# A nanobody interface with a nuclear transport factor 2 family protein

The target was a nuclear transport factor 2 family protein from Nocardioides.

Target sequence: MAKSVAERHEIVERYLGLVASGTAAQIMELYAAEPTLEDPVGSAPRVGRAAVEEFYESIQDLETETTLREFHGSGDNAAAFAFDVVTKTGDLSVAVSAIEVMEFDDAGKITHMRAYWHADTDMTMS

Starting nanobody, numbered sequentially along the chain: DVQLQESGGGLVQAGGSLRLSCAASGSIDSFDVLGWWRQAPGKEREFVARITDSGTTHLADSVKGRFTISIDSAENTLALQMNRLKPEDTAVYYCFAWYHKEYWGQGTQVTVSS

Folding the sequences together gives this model.
């Protein structure tokens, strides 16, 4: 049984909260058994739980804030959403504005994640 | 566990030139952004130049027309060509990279005498 659009919205909100303040292990609880991740799209995709977990492990200790700007569910198994990530490290603040597309299985686990952003236009450093 | 190491700093007369290089222990092409920042004594670290993985550059207003940032993928280095140097350019220059998190070199001193 597929998750409703409202349930997918809640999963996305939990995901963004975990990106900001959670661990890689907690984020991986949201992912299916054989997930893929592209971030950004155009870079080498990460395939399988180990590769996806490695990505989140690389960022889990950062001081990060996330903001969901816009959410749209589609069909039985998809969502697209716009969000901001602000990372503070040392005396540097980096903001990325992105659109992310997720596909879910019937249990509501993320099967594919694709993030769309480009350093030329969507990244601010101060 | 990427490590960045700057080289090419030194003492130079005003009006002169220097070329800084930054070597990376991992592939320099894997970063979203590479750049240079500098810090003069008693001042905050300030932006100098950056280059994105697409080759788009941005330079601080104070160095436009004098400095050029470039990547040499074959040598796995980031470079900063600094021309028409002024005493105000005196600082420690830091190599910078971003791939989901920041990476910094240890810095190289540039001193411009009048």
């Amino acid at each position: 049984m597929a998750k409703s659009v409202a349930e997918r919205h809640e999963i996305v909100e939990r995901y963004l909260g975990l990106v900001a303040s959670g661990t890689a292990a907690q984020i991986m609880e949201l992912y299916a058994a054989e997930p893929t991740l592209e971030d950004p799209v155009g870079s080498a995709p990460r395939v399988g739980r180990a590769a996806v977990e490695e990505f989140y492990e690389s960022i889990q200790d950062l001081e990060t804030e996330t903001t969901l700007r816009e959410f749209h569910g589609s069909g039985d198994n998809a969502a697209a959403f716009a969000f901001d990530v602000v990372t503070k490290t040392g005396d540097l603040s980096v903001a990325v504005s992105a659109i992310e597309v997720m596909e879910f299985d019937d249990a509501g686990k993320i099967t594919h994640m694709r993030a769309y952003w480009h350093a030329d236009t969507d990244m601010t450093m101060s | 566990d990427v490590q960045l190491q700057e080289s090419g700093g030194g003492l130079v007369q005003a009006g002169g030139s220097l070329r800084l290089s930054c070597a990376a222990s991992g592939s320099i092409d894997s970063f979203d952004v590479l750049g240079w920042w500098r810090q003069a004594p008693g001042k905050e670290r300030e932006f100098v130049a950056r280059i994105t993985d697409s080759g788009t550059t941005h330079l601080a207003d104070s160095v436009k027309g004098r400095f050029t940032i470039s990547i040499d993928s074959a040598e796995n280095t980031l470079a900063l060509q600094m021309n028409r140097l002024k005493p105000e350019d005196t600082a420690v220059y830091y190599c910078f990279a971003w791939y989901h998190k920041e990476y910094w070199g240890q810095g190289t001193q540039v001193t411009v005498s009048s």

All structures and effects described here were computed, and none was measured in an experiment.

## CDR1, CDR2 and the target's loops

Trial 1 made the binder substitutions D32->L/H58->T, and computed binding went up sharply. In CDR1, D32 had rested against target W117, whereas leucine touched both W117 and P40. Binder W98 also reached W117, and binder H100 gained a hydrogen bond to the backbone of target D39. Position 58, in CDR2, made no persistent target contact as either residue. Replacing a charge with a hydrocarbon beside two nonpolar rings was the likelier cause, although the substitutions were not separated. This design became the reference, the running best on which later trials were built.

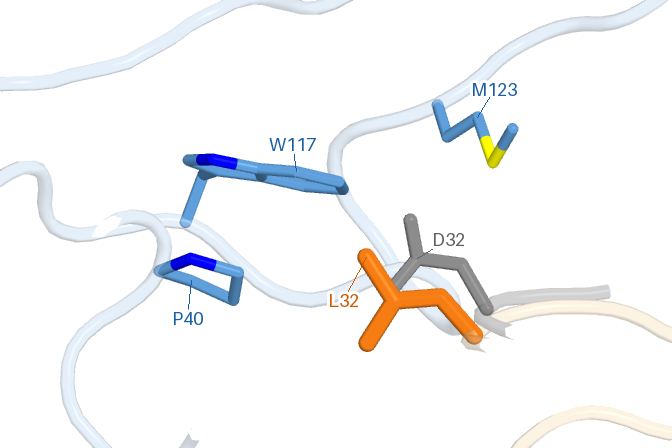
Binder D32->L beside target P40, W117 and M123, with the old side chain in gray, the new one in orange and target residues in blue. The close-ups each come from a single predicted structure, whose polar contacts are dashed; the text follows the consensus of the predictions, so the two can differ.

In trial 2, S54->N/T56->I in CDR2 was predicted to weaken binding. Both original hydroxyl-bearing residues had hydrogen-bonded to target D120. Asparagine bonded to target H118 instead, while isoleucine still touched D120 but had no polar side-chain group to offer. Losing these partners for the aspartate probably mattered, though the cost could not be divided between the substitutions. Neither was kept.

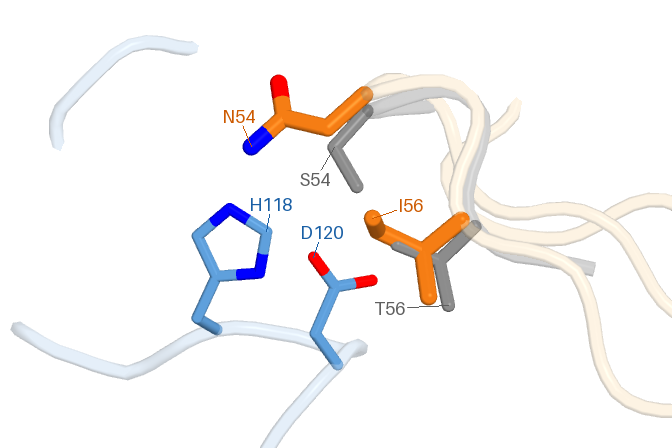
Binder S54->N/T56->I with target H118 and D120.

Trial 3 introduced L32->Y, which left computed binding about level. Tyrosine lay against target P40 and W117, as leucine had, so this surface appeared to accept a ring as well as a branched chain. Elsewhere, binder E44 came close to the like charge of target D91, possibly offsetting some benefit. The reference retained leucine.

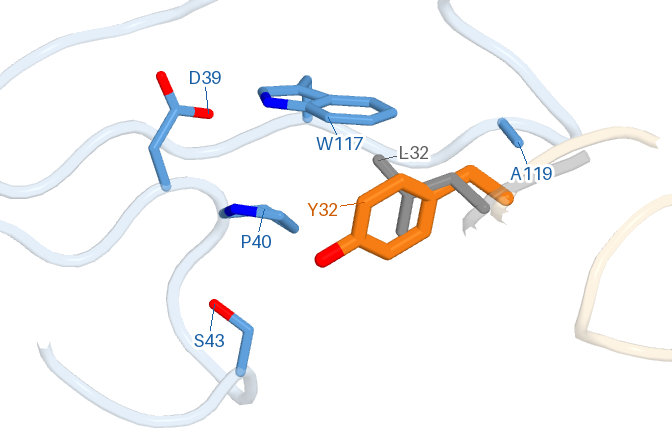
Binder L32->Y with target D39, P40, S43, W117 and A119.

With L32->D/Y99->W in trial 4, computed binding went down steeply. The restored aspartate kept target W117 but lost P40, and the contacts gained by binder W98 and H100 in trial 1 disappeared. In CDR3, Y99 had only grazed target D39, S43 and R46, and tryptophan grazed just R46. This reversal of the earlier pattern pointed to position 32, without clearing the tryptophan of a share. The pair was discarded.

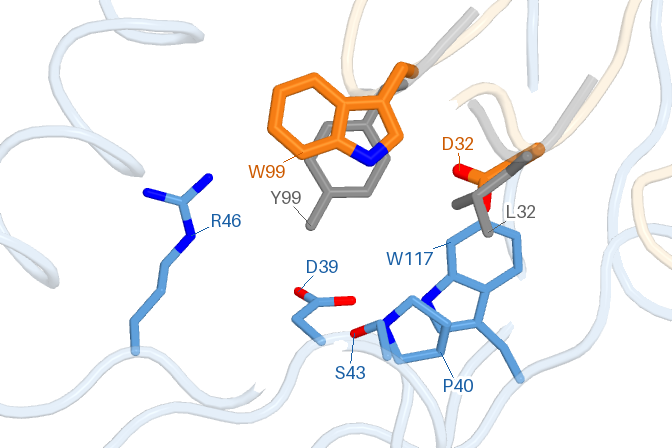
Binder L32->D/Y99->W with target D39, P40, S43, R46 and W117.

Trial 5 tested T56->K, and predicted binding hardly changed. Like threonine, lysine leaned on target D120 and made a hydrogen bond, now to its backbone. No salt bridge appeared, so placing opposite charges near each other did not guarantee an ion pair. Threonine stayed.

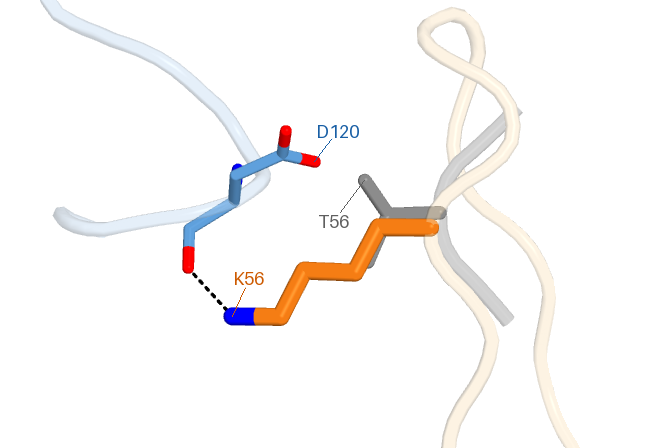
Binder T56->K beside target D120.

The substitution in trial 6, L32->R, was predicted to weaken binding. Arginine preserved the contacts with target P40 and W117, and binder Y99 and H100 even added hydrogen bonds to target D39. The contacts alone therefore did not explain the decline. One plausible cost was stripping water from a charged group beside a nonpolar surface. Leucine remained in the reference.

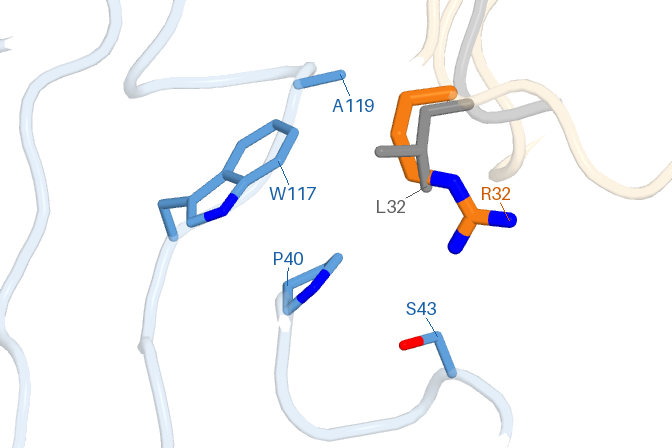
Binder L32->R with target P40, S43, W117 and A119.

Trial 7 combined L32->D/S54->R, and computed binding fell a long way. Aspartate again failed to reach target P40, while binder W98 lost target W117 and binder H100 lost its bond to the target D39 backbone. Arginine at 54 gave up the hydrogen bond to target D120 and lay against H118, despite its complementary charge. Either substitution could have contributed, and both were dropped.

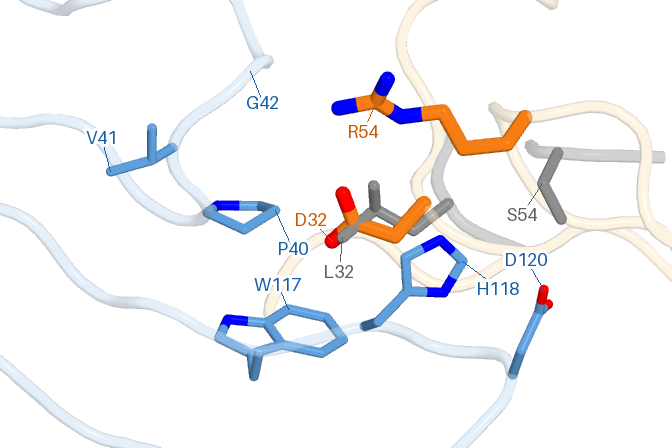
Binder L32->D/S54->R with target P40, V41, G42, W117, H118 and D120.

In trial 8, S54->M was made alone, and computed binding went down. Methionine traded serine's hydrogen bond to target D120 for contact with H118, much as asparagine and arginine had shifted partners. Because this trial isolated the position, it gave the clearest evidence that a small hydroxyl suited the aspartate better than a longer side chain did. Serine was retained.

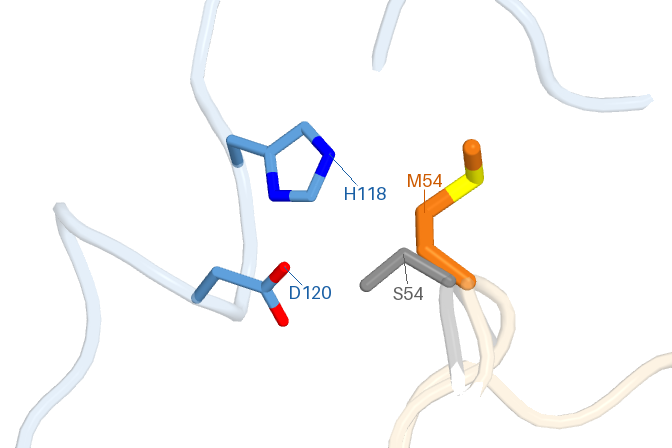
Binder S54->M with target H118 and D120.

## CDR3 and CDR2 along the target's strands and loops

Trial 9 made E102->L in CDR3, which was predicted to strengthen binding. Glutamate had hydrogen-bonded to target T89 and touched both T89 and L92. Leucine gave up that bond and settled against T89 and M125. The surroundings also rearranged: binder framework residue W37 reached target M125 as binder V33 and W98 left it, and R50 in CDR2 formed hydrogen bonds to the backbone of target A119 and M123. A nonpolar side chain probably suited these largely hydrophobic strands better than a carboxylate, though the rearrangement may also have helped. L102 joined the reference.

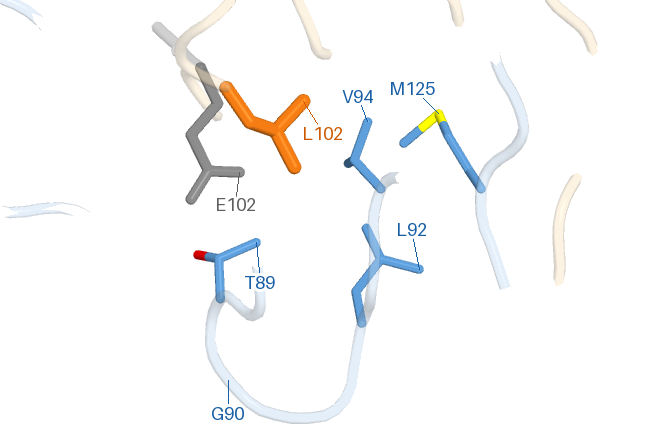
Binder E102->L with target T89, G90, L92, V94 and M125.

After T52->Y in trial 10, computed binding went down. This CDR2 threonine had sat against target A119 and D120 and hydrogen-bonded to D120. Tyrosine kept the packing but lost the bond, and binder R50 lost its backbone bonds too. Tyrosine also has a hydroxyl, but its ring presumably held that group too far out and disturbed the neighboring fit. The substitution was set aside.

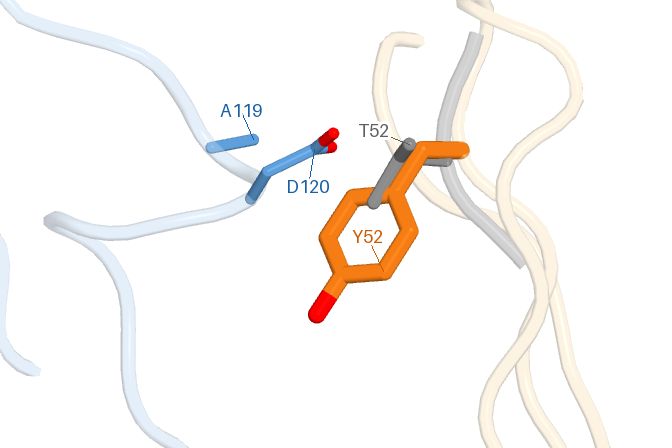
Binder T52->Y with target A119 and D120.

Trial 11, K101->R in CDR3, made little difference to predicted binding. Lysine had touched target L62. Arginine kept that contact and added a salt bridge to target D61 and a hydrogen bond to the backbone of target S58. Such polar interactions compete with water, which may be why they brought no clear gain. Lysine stayed.

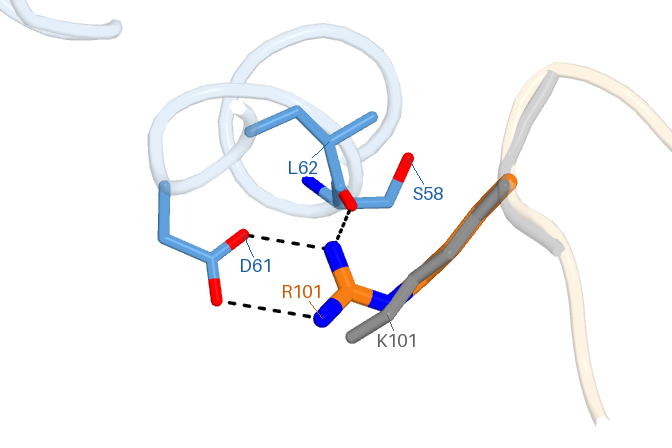
Binder K101->R with target S58, D61 and L62.

Trial 12 introduced L102->Y, and computed binding held roughly steady. Tyrosine kept target M125 and exchanged T89 for L92 and V94. Binder V33 and W98 regained M125, while binder W37 lost it and binder R50 lost its bond to the target M123 backbone. The strands seemed to accept either uncharged, largely nonpolar side chain, with gains and losses balancing. The reference kept leucine.

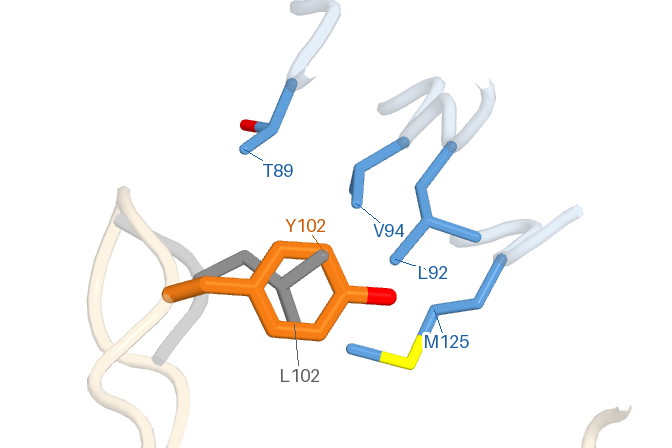
Binder L102->Y with target T89, L92, V94 and M125.

## Around target W117 and M123

In trial 13, L32->F was predicted to strengthen binding. Phenylalanine touched the same target residues as leucine, P40 and W117, while binder Y99 lost hydrogen bonds it had been making to target S43 and the D39 backbone. The contacts did not account for the gain, but a flat, nonpolar ring may have fitted the proline and tryptophan more closely. Tyrosine's earlier neutral result could have reflected its hydroxyl, or the different reference, which still had E102. F32 was carried forward.

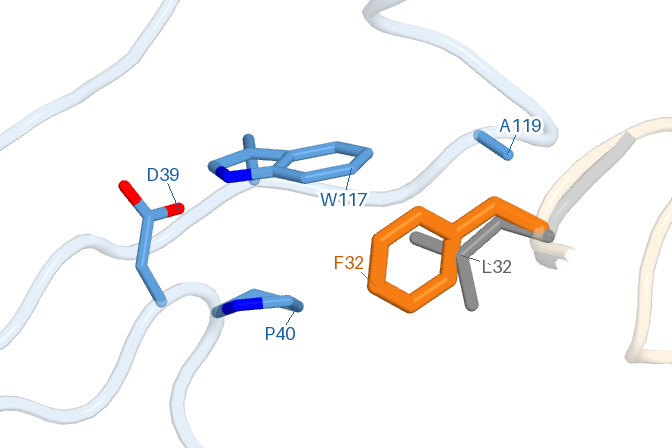
Binder L32->F with target D39, P40, W117 and A119.

With W98->Y in trial 14, computed binding was essentially unchanged. This CDR3 tryptophan had spanned target V94, V96, W117 and M123. The smaller tyrosine reached only V94 and M123, while binder L102 picked up V94, perhaps compensating. Tryptophan remained, although its wider coverage gave no clear predicted advantage.

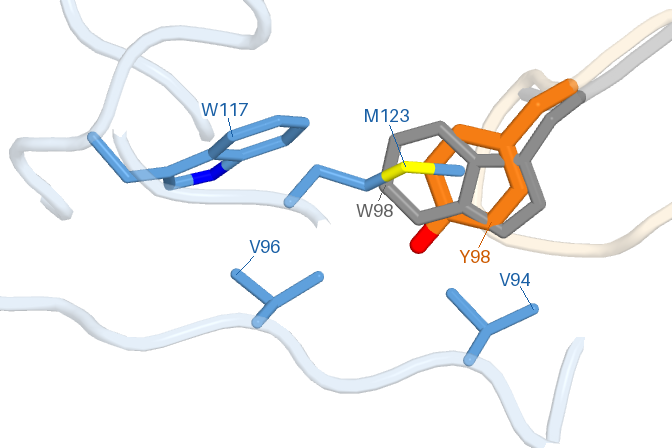
Binder W98->Y with target V94, V96, W117 and M123.

Trial 15 paired V33->M/T52->K, and computed binding went down heavily. In CDR1, methionine extended valine's contact with target M123 to include M125. Lysine at 52 lost target D120 and hydrogen-bonded to the A119 backbone instead. Binder T56 also lost its bond to D120, and binder R50 its backbone bonds. Disruption of this CDR2 network was the likelier cause, echoing trial 10, but methionine was never tested alone. Neither substitution was adopted.

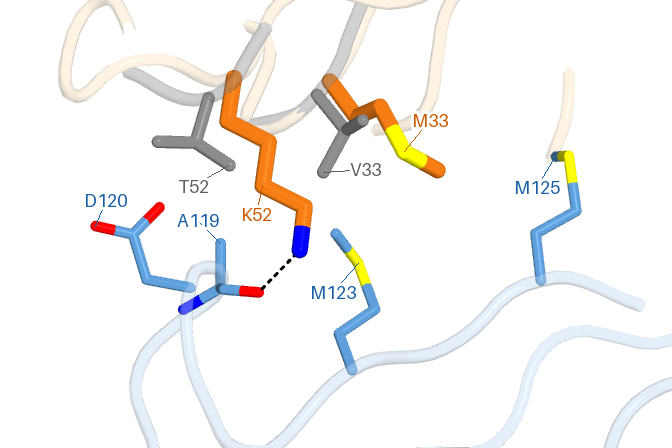
Binder V33->M/T52->K with target A119, D120, M123 and M125.

Trial 16 made F96->Y/W98->L in CDR3, which was predicted to weaken binding greatly. Position 96 still touched target M125. Leucine at 98 kept target V94 and M123 but lost V96 and W117, and binder R50 again lost its backbone bonds. Tyrosine at 98 had given up the same target residues without penalty, so reduced coverage alone was an insufficient explanation. The missing ring at 98, the added hydroxyl at 96 or the loss of the R50 bonds could each have mattered. The pair was not kept.

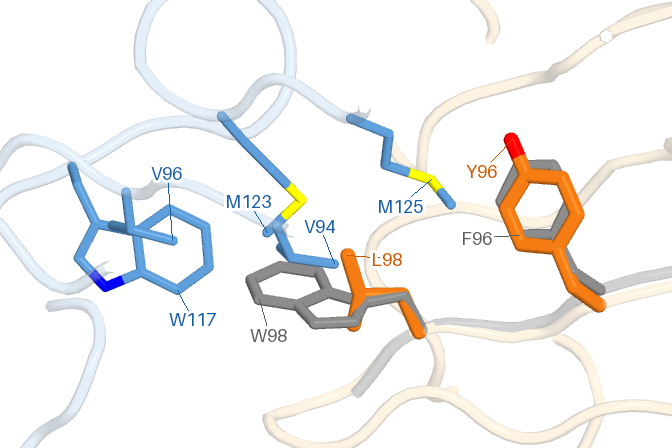
Binder F96->Y/W98->L with target V94, V96, W117, M123 and M125.

## The interface as a whole

The best design came from trial 13 and carried D32->F/H58->T/E102->L relative to the start. Its interface was modelled with confidence, and its predicted binding was far stronger than the starting nanobody's.

Final sequence: DVQLQESGGGLVQAGGSLRLSCAASGSIDSFFVLGWWRQAPGKEREFVARITDSGTTTLADSVKGRFTISIDSAENTLALQMNRLKPEDTAVYYCFAWYHKLYWGQGTQVTVSS

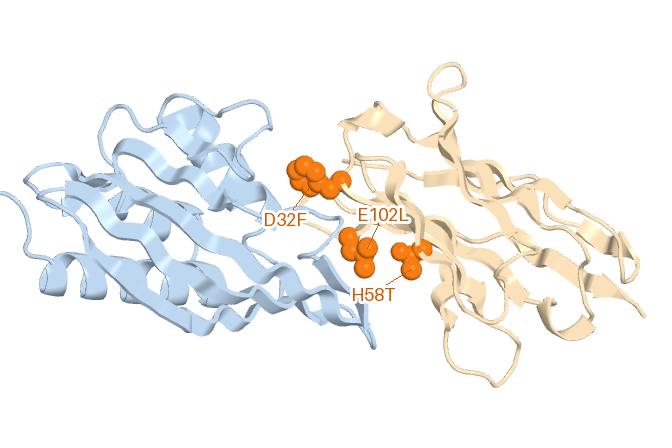
The whole final complex, with the target in pale blue, the binder in pale orange and the side chains that differ from the start as orange spheres.

The predictions favored nonpolar side chains on two target surfaces. Against target P40 and W117, binder position 32 did best with phenylalanine, followed by leucine or tyrosine. Against the strands bearing target T89, L92, V94 and M125, binder position 102 preferred leucine or tyrosine to glutamate. Binder W37, F96 and W98 added aromatic packing on the strands, with tyrosine tolerated at 98.

At target D120, the predictions favored small hydroxyl-bearing residues at binder positions 52 and 54, supported by a hydrogen-bonding residue at 56 and by binder R50 reaching the nearby target backbone. They argued against charge at 32, bulky replacements at 52 or 54, and the F96->Y/W98->L pair. Extra polar contacts, such as the salt bridge from binder position 101, were not enough on their own to raise computed binding.